Supplementary Note: Sequence Changes in a Nanobody Directed at the YkuS Protein

The target was UPF0180 protein YkuS, from Bacillota.

Target sequence: MAKRIAVEDDLKHVQEYLRHNGYEVVPLNASTQLDTCDCCVISGVDKDVMGMQNIDTGAPVISAKGQTVEEVYRAVQERAGT

Starting nanobody, with residues numbered sequentially along the chain: EVQLVESGGGLVQPGGSLRLSCAASGYTFGIYLVGWYRQAPGKGREFVAAILYNGRIEYADSVKGRFTISRDNSKNTVYLQMNSLRAEDTAVYYCAALVPGVNLRWYWGQGTQVTVSS

A model of the two together, with the target as the first chain:
Amino acid sequence: MAKRIAVEDDLKHVQEYLRHNGYEVVPLNASTQLDTCDCCVISGVDKDVMGMQNIDTGAPVISAKGQTVEEVYRAVQERAGT
Amino acid sequence: EVQLVESGGGLVQPGGSLRLSCAASGYTFGIYLVGWYRQAPGKGREFVAAILYNGRIEYADSVKGRFTISRDNSKNTVYLQMNSLRAEDTAVYYCAALVPGVNLRWYWGQGTQVTVSS
């Protein structure tokens, strides 16, 4: 069963890598239904400021900033499960 | 605590104009997306216009050419200029923001009523 990942449109290499590894990738835009996504990948948030927890709403955020596509993939596996 | 405060709604005649404002506060990391949604009585909430983090602007087809979204970063305020208003534009207009943190979460204002009637 494929997990659904919302990914910034500009992160093409991340989108391709995740799709190749069996994830469903959807664009992150004004129409995205985040409650249907297992996590999201964006580039504009520093990893160091991601420590605060708000788990009742939204999809977990994974920052692509400063990370290789493999590091992002590993983070997606950890947050979204297999 | 993210807060969104709308203003500028009111009663206007068909063909008229209104400008909505949304003042945003309480976020630390910036806003991924901010925009306007509306809900007419007895209908679902529908997308109107948004500005994304990269400056990309999106409009619903029903408002293209009549509505303009803009922002003033120095005031953390988003505007919706509504021209050539029609009766079908009557709705409660909500400011909404998609804000990153541990989770990417939607925040909503309380809404401002726009009524287009003769």
């Amino acid at each position: 069963m494929a997990k659904r990942i919302a990914v910034e449109d500009d992160l093409k290499h991340v989108q391709e890598y995740l799709r190749h590894n069996g994830y469903e990738v959807v664009p992150l835009n004004a129409s995205t239904q985040l409650d249907t996504c297992d996590c999201c990948v964006i580039s504009g948030v520093d990893k160091d400021v991601m420590g605060m927890q708000n788990i009742d709403t939204g999809a977990p955020v994974i920052s692509a900033k400063g990370q290789t596509v493999e590091e992002v993939y590993r983070a997606v596996q950890e947050r979204a499960g297999t | 605590e993210v807060q969104l405060v709308e203003s500028g709604g009111g009663l206007v005649q068909p063909g008229g104009s209104l400008r909505l404002s949304c003042a945003a506060s309480g976020y630390t990391f910036g806003i991924y997306l901010v925009g306007w949604y509306r809900q007419a009585p007895g209908k679902g909430r529908e997308f109107v216009a948004a500005i994304l983090y990269n400056g990309r602007i999106e409009y619903a087809d029903s408002v293209k050419g009549r509505f303009t979204i803009s922002r003033d970063n120095s005031k953390n305020t988003v505007y919706l200029q509504m021209n050539s208003l029609r009766a079908e534009d009557t709705a409660v207009y909500y400011c909404a923001a998609l804000v990153p943190g541990v989770n990417l979460r939607w925040y909503w204002g309380q809404g401002t009523q726009v009524t287009v009637s003769s």

All structures and all binding outcomes described here were computed with a model, and none was measured.

1. The first design carried P100V, in CDR3. With P100V in place, the binder was predicted to match the baseline, which at this point was the starting nanobody. Both residues are nonpolar, but proline's ring restricts the backbone in a way that valine does not. Neither the baseline nor the variant was placed reliably on the target, so no contact can be cited for or against the change. P100V was not carried forward.

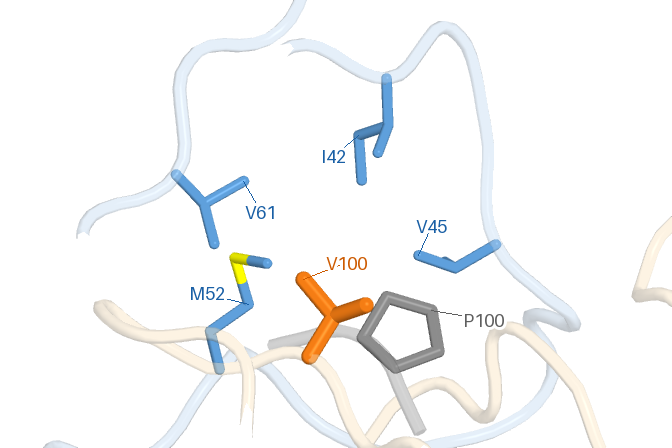
Close-up of P100V, with the old side chain in gray, the new one in orange, and target residues Ile42, Val45, Met52 and Val61 in blue. In every panel, a dashed line is a polar contact in that particular model; the description keeps to bonds found in a majority of the models.

2. The second design combined Y53F + L104Y + R105Y, the first change in CDR2 and the other two in CDR3. After Y53F + L104Y + R105Y, the binder was predicted to show a loss in affinity relative to the baseline. Y53F removed a hydroxyl group, L104Y put a larger, partly polar ring in place of an aliphatic side chain, and R105Y removed a positive charge. Without a dependable model of either complex, the loss could not be assigned to any of the three. The baseline was unchanged.

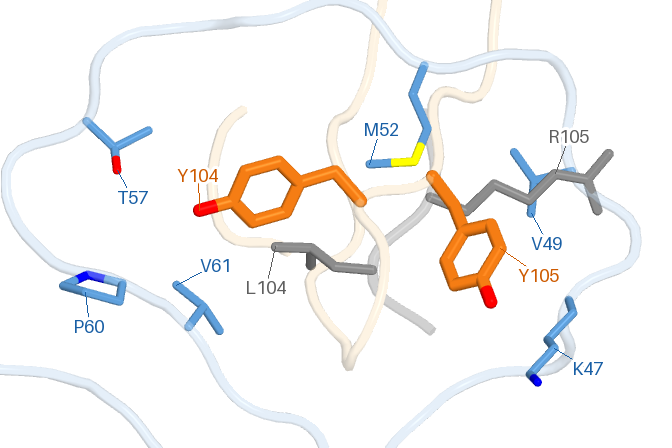
Close-up of L104Y + R105Y, with the old binder laid onto the new pose and target residues Lys47, Val49, Met52, Thr57, Pro60 and Val61 drawn.

3. The third design joined L52R in CDR2 to Y107F near the end of CDR3. With L52R + Y107F installed, the binder was predicted to prove equivalent to the baseline. L52R exchanged an aliphatic side chain for a long, positively charged one, while Y107F kept the aromatic ring and lost only its hydroxyl. The position of the binder on the target remained uncertain before and after, so the contacts do not show whether both changes were neutral or whether one offset the other. Neither was retained.

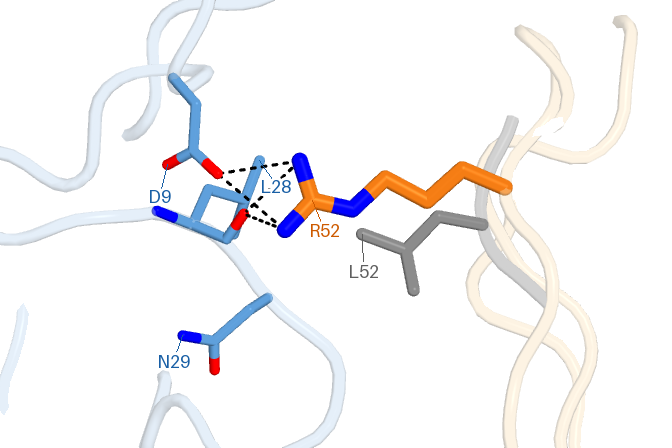
Close-up of L52R, with target residues Asp9, Leu28 and Asn29 drawn.

4. The fourth design paired A50M + E58D, both in CDR2. The A50M + E58D variant was scored, and the predicted verdict was detrimental. A50M introduced a much longer nonpolar side chain, and E58D kept the negative charge on a shorter one. Again there was no trustworthy interface to compare, and the structures leave the result unexplained. The starting nanobody stayed as the baseline.

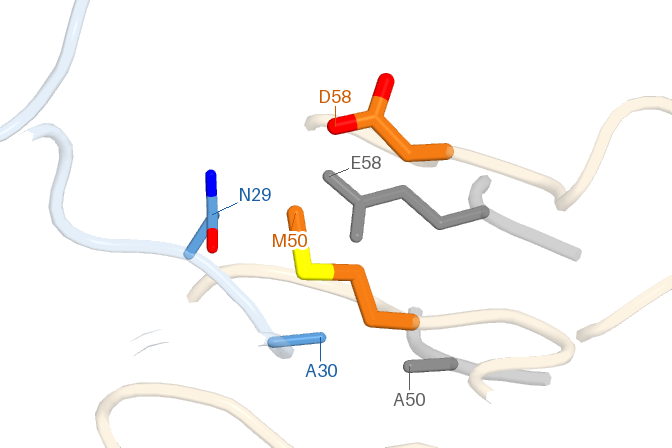
Close-up of A50M + E58D, with target residues Asn29 and Ala30 drawn.

5. The fifth design carried V102R alone, in CDR3. With V102R in place, the binder was predicted to outperform the baseline. The interface was now resolved: Arg102 of the binder packed against target Met50, and its backbone hydrogen-bonded with the backbone of target Val61. The nonpolar part of arginine's long side chain may suit a neighbor such as methionine. Because Val102 had no reliably modelled contacts, what was gained cannot be itemized. V102R was carried forward into a new baseline.

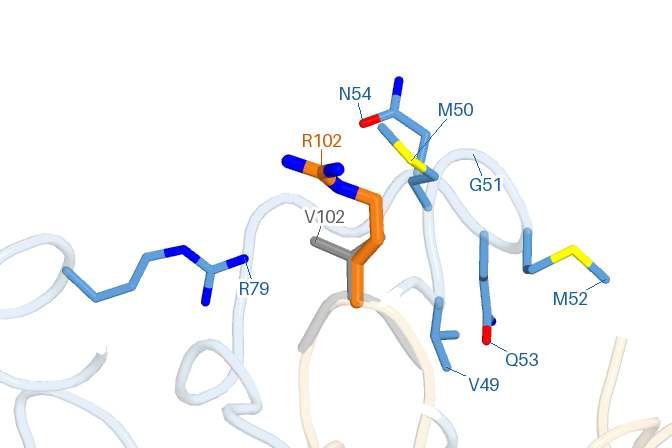
Close-up of V102R, with target residues Val49, Met50, Gly51, Met52, Gln53, Asn54 and Arg79 drawn.

6. The sixth design changed two adjacent CDR3 residues, L104I + R105P. After L104I + R105P, the binder was predicted to show a large loss in affinity relative to the baseline. Leu104 had packed against target Leu28, Leu34 and Cys40 and had paired backbone to backbone with target Ala59; Arg105 had made only marginal contact with target Ile55 and Thr57. None of this was recovered in a dependable model of the variant. Proline's rigidity may have disturbed the loop, although the effect of isoleucine was not separated from it. Both changes were dropped.

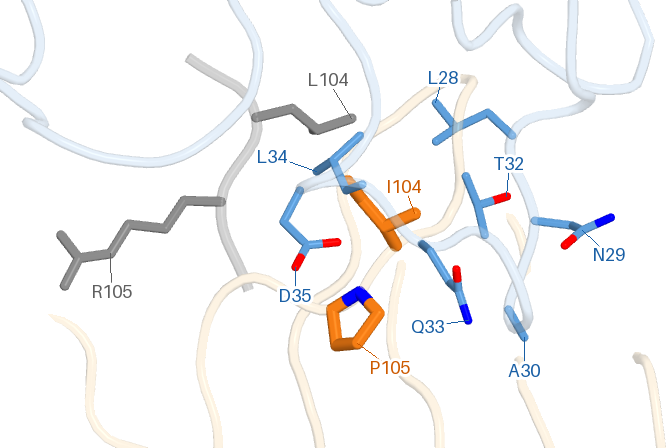
Close-up of L104I + R105P, with the variant laid onto the earlier design's pose and target residues Leu28, Asn29, Ala30, Thr32, Gln33, Leu34 and Asp35 drawn.

7. The seventh design carried N103R, in CDR3. With N103R installed, the binder was predicted to prove equivalent to the baseline. The Asn103 side chain had hydrogen-bonded to the backbone of target Ile55 and Thr57 and packed against Ile55, Gly58, Ala59 and Pro60. Arg103 instead packed against target Asp56, Thr57, Ala59 and Pro60 and hydrogen-bonded to the backbone of Thr57 and Gly58. Both side chains are polar, and one set of contacts may simply have paid for the other. Asn103 was kept.

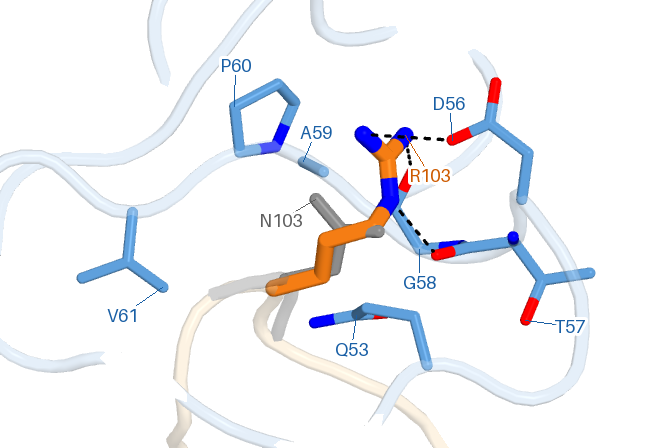
Close-up of N103R, with target residues Gln53, Asp56, Thr57, Gly58, Ala59, Pro60 and Val61 drawn.

8. The eighth design combined F29S in CDR1, Y53D in CDR2 and G101Y in CDR3. The F29S + Y53D + G101Y variant was scored, and the predicted verdict was strongly detrimental. In the baseline, Phe29 packed against target Val49, Tyr53 both packed against and hydrogen-bonded to target Glu8, and Gly101 lightly touched target Val49 and Val61. The variant had no reliable placement. Aspartate at position 53 would have brought a negative charge toward the like-charged Glu8, a plausible source of trouble, but the three changes were not tested apart. None was adopted.

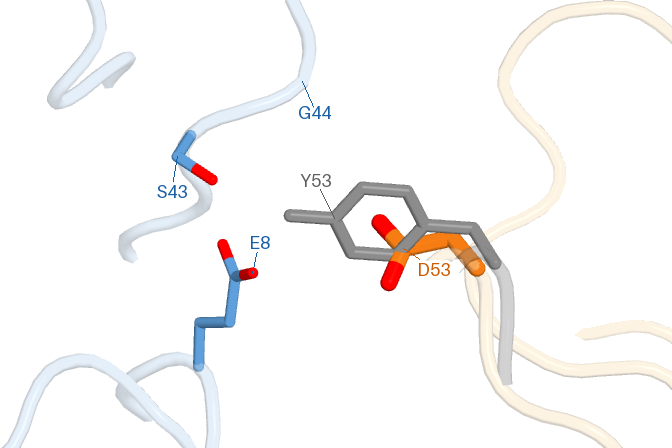
Close-up of Y53D, with the variant laid onto the earlier design's pose and target residues Glu8, Ser43 and Gly44 drawn.

9. The ninth design placed three changes in CDR3, G101E + R105K + Y107R. With G101E + R105K + Y107R in place, the binder was predicted to underperform the baseline by a wide margin. Gly101 had sat lightly against target Val49 and Val61, Arg105 had grazed target Ile55 and Thr57, and Tyr107 had no lasting contact. The new complex could not be modelled with confidence. A charged glutamate may be poorly suited to the two valines, but its share of the loss is unknown. The baseline, with V102R, stood.

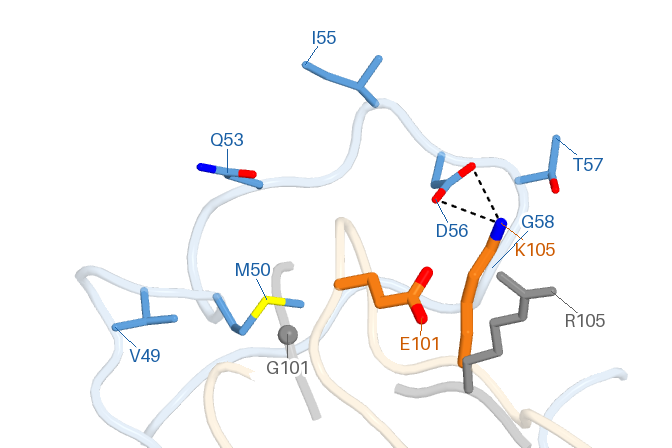
Close-up of R105K + G101E, with target residues Val49, Met50, Gln53, Ile55, Asp56, Thr57 and Gly58 drawn.

10. The tenth design paired L98M + L104A, at either end of the CDR3 stretch facing the target. After L98M + L104A, the binder was predicted to show a loss in affinity relative to the baseline. Leu98 had made slight contact with target Leu28 and Leu34, while Leu104 had packed against those two residues and Cys40 and paired through its backbone with Ala59. No dependable contacts were available for the variant. Alanine is too small to replace leucine's nonpolar packing, which may have been a cost, but the pair was judged only as a whole. Neither change was kept.

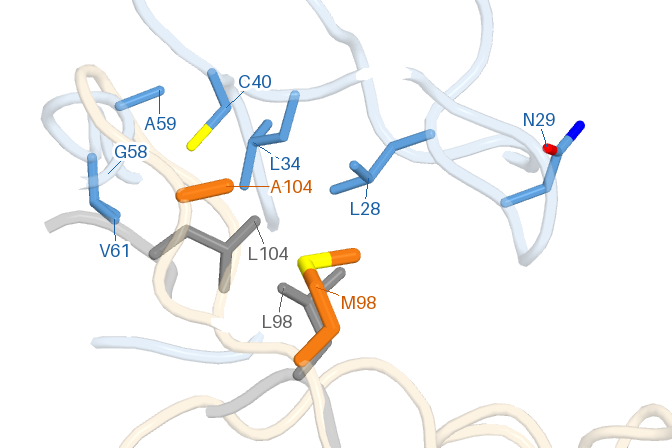
Close-up of L104A + L98M, with the variant laid onto the earlier design's pose and target residues Leu28, Asn29, Leu34, Cys40, Gly58, Ala59 and Val61 drawn.

11. The eleventh design combined L98M + P100V + W106F, all in CDR3. With L98M + P100V + W106F installed, the binder was predicted to prove far superior to the baseline. Met98 packed firmly against target Leu28 and Leu34, which Leu98 had only grazed. Val100 kept proline's packing on target Ile42 and Val45 and added Val61. Phe106 packed against target Leu34, where Trp106 had made weak contact with Ala30, Thr32 and Leu34. Elsewhere, Tyr32 gained a hydrogen bond to target Glu8, while Arg102 lost its packing on Met50. Closer nonpolar packing may explain the gain, though its division among the three changes is unknown. All three joined V102R in the new baseline.

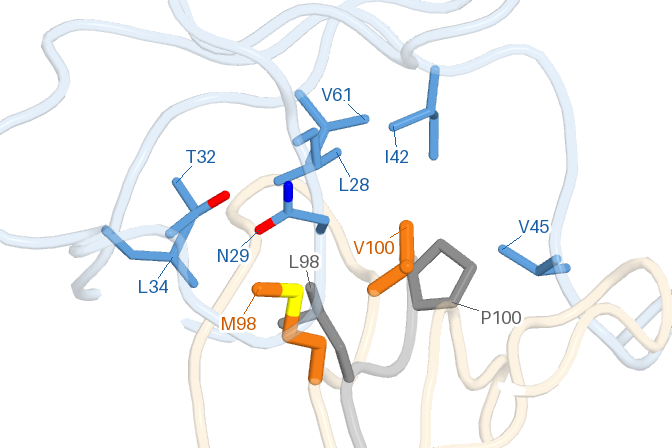
Close-up of P100V + L98M, with target residues Leu28, Asn29, Thr32, Leu34, Ile42, Val45 and Val61 drawn.

12. The twelfth design returned to N103R, now on the altered CDR3. The N103R variant was scored, and the predicted verdict was strongly detrimental. Asn103 had hydrogen-bonded to the backbone of target Ile55 and packed against Ile55, Thr57, Gly58 and Ala59. Arg103 packed against target Asp56, Thr57, Gly58, Ala59 and Pro60 and hydrogen-bonded to the backbone of Thr57 and Gly58. Phe29 gained packing on target Met52, while Val99 lost its packing on Ile55. The arginine was well engaged, so the contacts do not account for so large a loss. Asn103 remained.

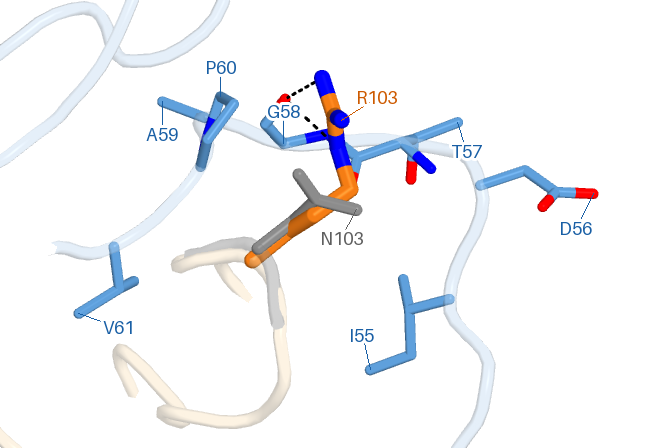
Close-up of N103R, with target residues Ile55, Asp56, Thr57, Gly58, Ala59, Pro60 and Val61 drawn.

13. The thirteenth design joined L52Y in CDR2 to L104A in CDR3. With L52Y + L104A in place, the binder was predicted to outperform the baseline. Leu52 had no lasting contact, whereas Tyr52 packed against target Asn29 and its side chain hydrogen-bonded to the backbone of Ala30. Ala104 gave up leucine's packing on target Leu28, Leu34 and Cys40 but kept the backbone pairing with Ala59. Phe29 gained packing on target Val49; Tyr53 lost its packing and hydrogen bond with Glu8. Tyrosine's ring and hydroxyl may have more than repaid the packing lost at 104, but neither change was isolated. Both were carried forward.

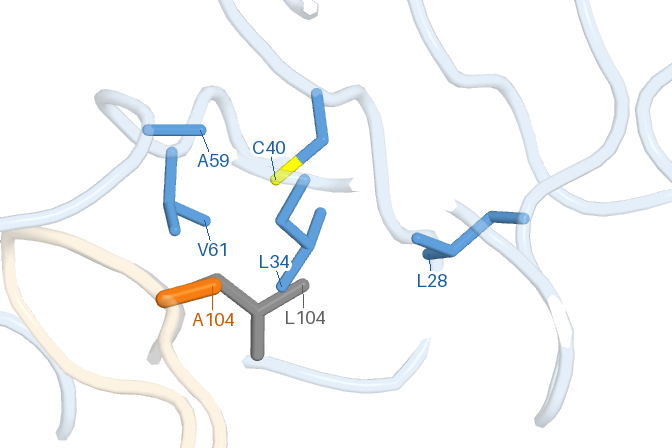
Close-up of L104A, with target residues Leu28, Leu34, Cys40, Ala59 and Val61 drawn.

14. The fourteenth design tested N103R on this new baseline. After N103R, the binder was predicted to show parity in affinity with the baseline. Asn103 had again hydrogen-bonded to the backbone of target Ile55 and packed against Ile55, Thr57, Gly58 and Ala59. Arg103 packed against target Thr57, Gly58, Ala59 and Pro60 and hydrogen-bonded to the backbone of Gly58. Phe29 lost its packing on target Val49, which may have offset the arginine's longer reach. The change was not retained.

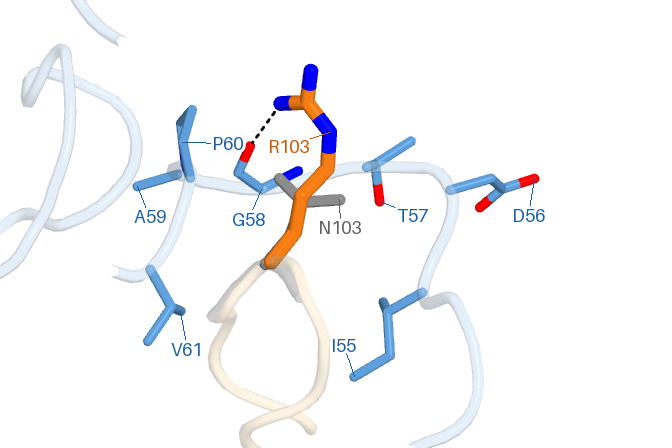
Close-up of N103R on the later baseline, with target residues Ile55, Asp56, Thr57, Gly58, Ala59, Pro60 and Val61 drawn.

15. The fifteenth design combined Y32N in CDR1 with R102S + A104I in CDR3. With Y32N + R102S + A104I installed, the binder was predicted to prove far inferior to the baseline. Tyr32 had hydrogen-bonded to target Glu8 and packed against Glu8, Leu28 and Ile42. Arg102 had paired through its backbone with target Met50, Gln53 and Val61, and Ala104 likewise with Ala59. The variant could not be placed dependably. Asparagine lacks tyrosine's aromatic ring and may have left that area poorly covered, but the three effects remain entangled. All were discarded.

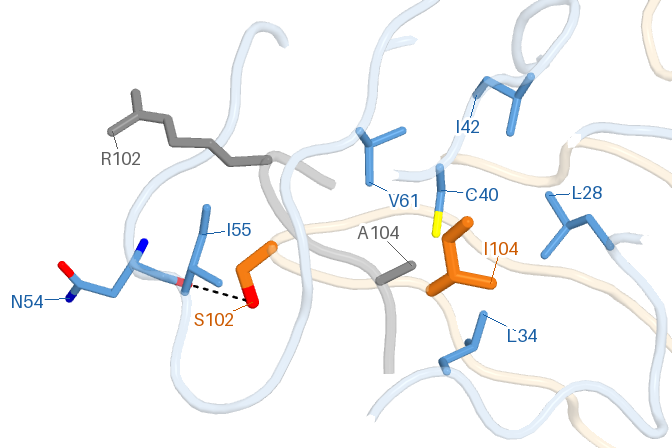
Close-up of A104I + R102S, with target residues Leu28, Leu34, Cys40, Ile42, Asn54, Ile55 and Val61 drawn.

16. The sixteenth design combined G30L in CDR1 with V99A + N103D in CDR3. The G30L + V99A + N103D variant was scored, and the predicted verdict was strongly detrimental. The binder shifted on the target. Leu30 packed against target Val45, Asp48, Ile55 and Thr57, where Gly30 had only brushed Gln53. Ala99 lightly touched target Leu34 instead of packing on Ile55 as Val99 had, and Asp103 lost all of asparagine's steady contacts. Val100 also lost its packing on target Ile42. The bulk added at position 30 may have helped displace the binder, though the other changes could have contributed. The baseline was unchanged.

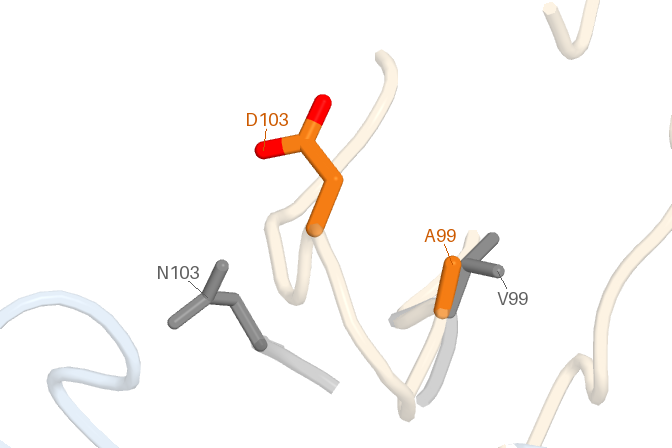
Close-up of N103D + V99A, with the old binder laid onto the new pose and no target residue close enough to be drawn.

17. The seventeenth design carried A104W alone, in CDR3. With A104W in place, the binder was predicted to underperform the baseline. Ala104 had contributed only backbone pairing with target Ala59. Trp104 retained that, added backbone pairing with Gly58, and packed against target Leu34, Asp35, Gly58, Ala59 and Val61. Meanwhile, Tyr52 lost its packing on target Asn29, Met98 its packing on Leu28, and Phe29 its backbone hydrogen bond to Gln53. Tryptophan's bulk may have cost more among its neighbors than it earned itself. Ala104 was kept.

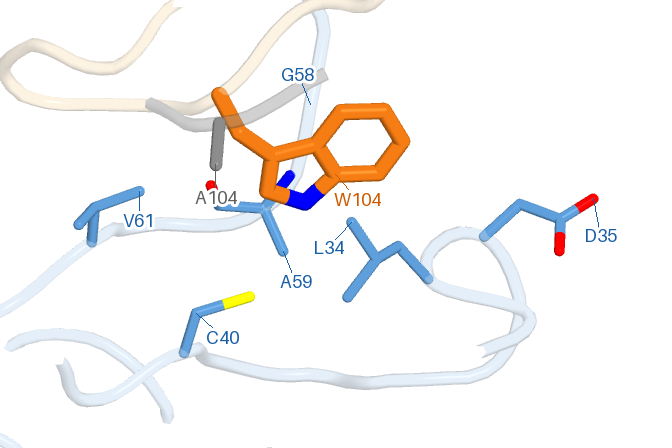
Close-up of A104W, with target residues Leu34, Asp35, Cys40, Gly58, Ala59 and Val61 drawn.

18. The eighteenth design combined Y53S + R56K in CDR2 with N103R in CDR3. After Y53S + R56K + N103R, the binder was predicted to show a gain in affinity over the baseline. Tyr53 had barely met target Glu8 and Gly44, and Ser53 had no steady contact. Arg56 had formed a salt bridge with target Asp9, which Lys56 did not keep. Arg103 packed against target Asp56, Thr57, Gly58, Ala59 and Pro60 and hydrogen-bonded to the backbone of Gly58. Phe29 gained packing on target Met52, and Arg102 on Met50. These contacts may have outweighed the lost salt bridge, but N103R alone had been neutral on this same baseline, so it cannot be given sole credit. All three changes were carried forward.

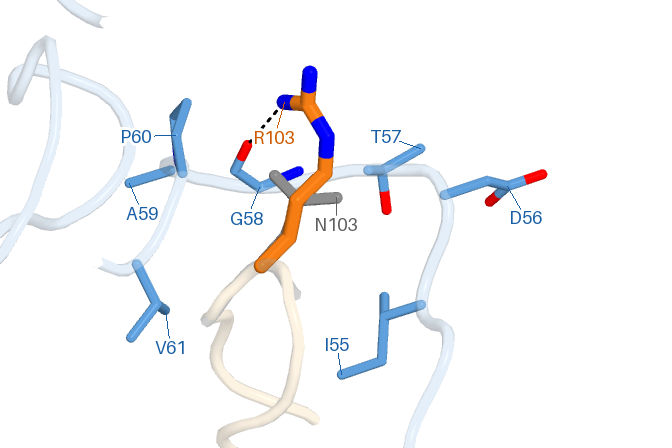
Close-up of N103R from the combined design, with target residues Ile55, Asp56, Thr57, Gly58, Ala59, Pro60 and Val61 drawn.

19. The nineteenth design paired Y52R in CDR2 with Y107R in CDR3. With Y52R + Y107R installed, the binder was predicted to prove inferior to the baseline. Tyr52 had packed against target Asn29 and hydrogen-bonded to the backbone of Ala30; Arg52 hydrogen-bonded only to the backbone of Leu28. Tyr107 had lightly touched target Ile55, and Arg107 had no steady contact. Val99 lost its packing on target Gln53, and Arg102 on Met50. Arginine has no aromatic ring to replace tyrosine's packing, which may explain part of the loss. Neither change was adopted.

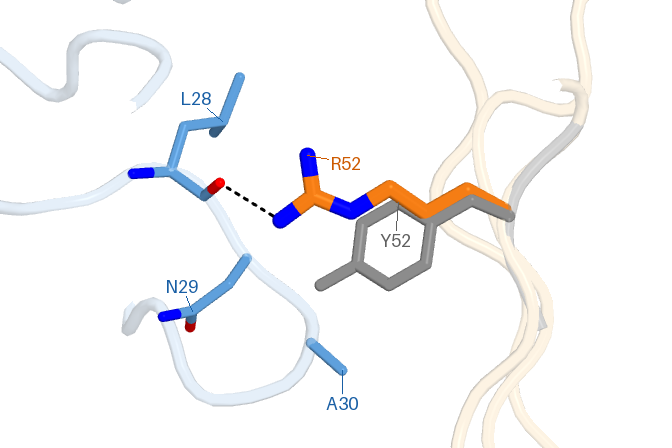
Close-up of Y52R, with target residues Leu28, Asn29 and Ala30 drawn.

The best design overall was the eighteenth, predicted to be far better than the starting nanobody and modelled with a confident interface. It carried L52Y + Y53S + R56K + L98M + P100V + V102R + N103R + L104A + W106F.

Final nanobody sequence: EVQLVESGGGLVQPGGSLRLSCAASGYTFGIYLVGWYRQAPGKGREFVAAIYSNGKIEYADSVKGRFTISRDNSKNTVYLQMNSLRAEDTAVYYCAAMVVGRRARFYWGQGTQVTVSS

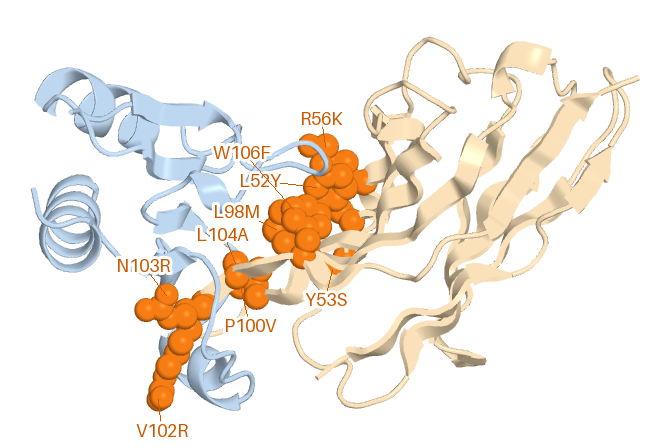
The whole final complex, with the target in pale blue, the binder in pale orange, and the side chains that differ from the start as orange spheres.

Taken together, the predictions favor a binder that covers this target's nonpolar surface with well-fitted CDR3 side chains. Methionine at 98 and phenylalanine at 106 suited target Leu34, with Met98 also reaching Leu28, and valine at 100 suited Ile42 and Val61. These three arrived together, and P100V alone had been neutral at the start. In CDR1, aromatic residues carried much of the contact: Tyr27 and Phe29 near target Met52 and Gln53, and Tyr32 against Glu8 and Leu28. Tyrosine at 52 was favored for reaching target Asn29 and Ala30, although its gain came alongside L104A.

Arginine at 102 had the clearest support, having improved the prediction on its own. At 103, arginine could span target Asp56 to Pro60, but its value depended on context: neutral twice alone, strongly unfavorable once, and favorable only in combination. At 104, alanine kept the backbone pairing with target Ala59 without crowding. It lost when paired with L98M and won when paired with L52Y, while tryptophan in its place was unfavorable.

The predictions advise caution with larger or charged side chains at Gly101, with leucine at Gly30, and with aspartate at 53 or 103, though each was tested only within losing combinations. Contact counts alone were a poor guide: the tyrosine at 53 and the salt bridge from Arg56 to target Asp9 were both given up in the best design, while the extensive packing of Trp104 did not help.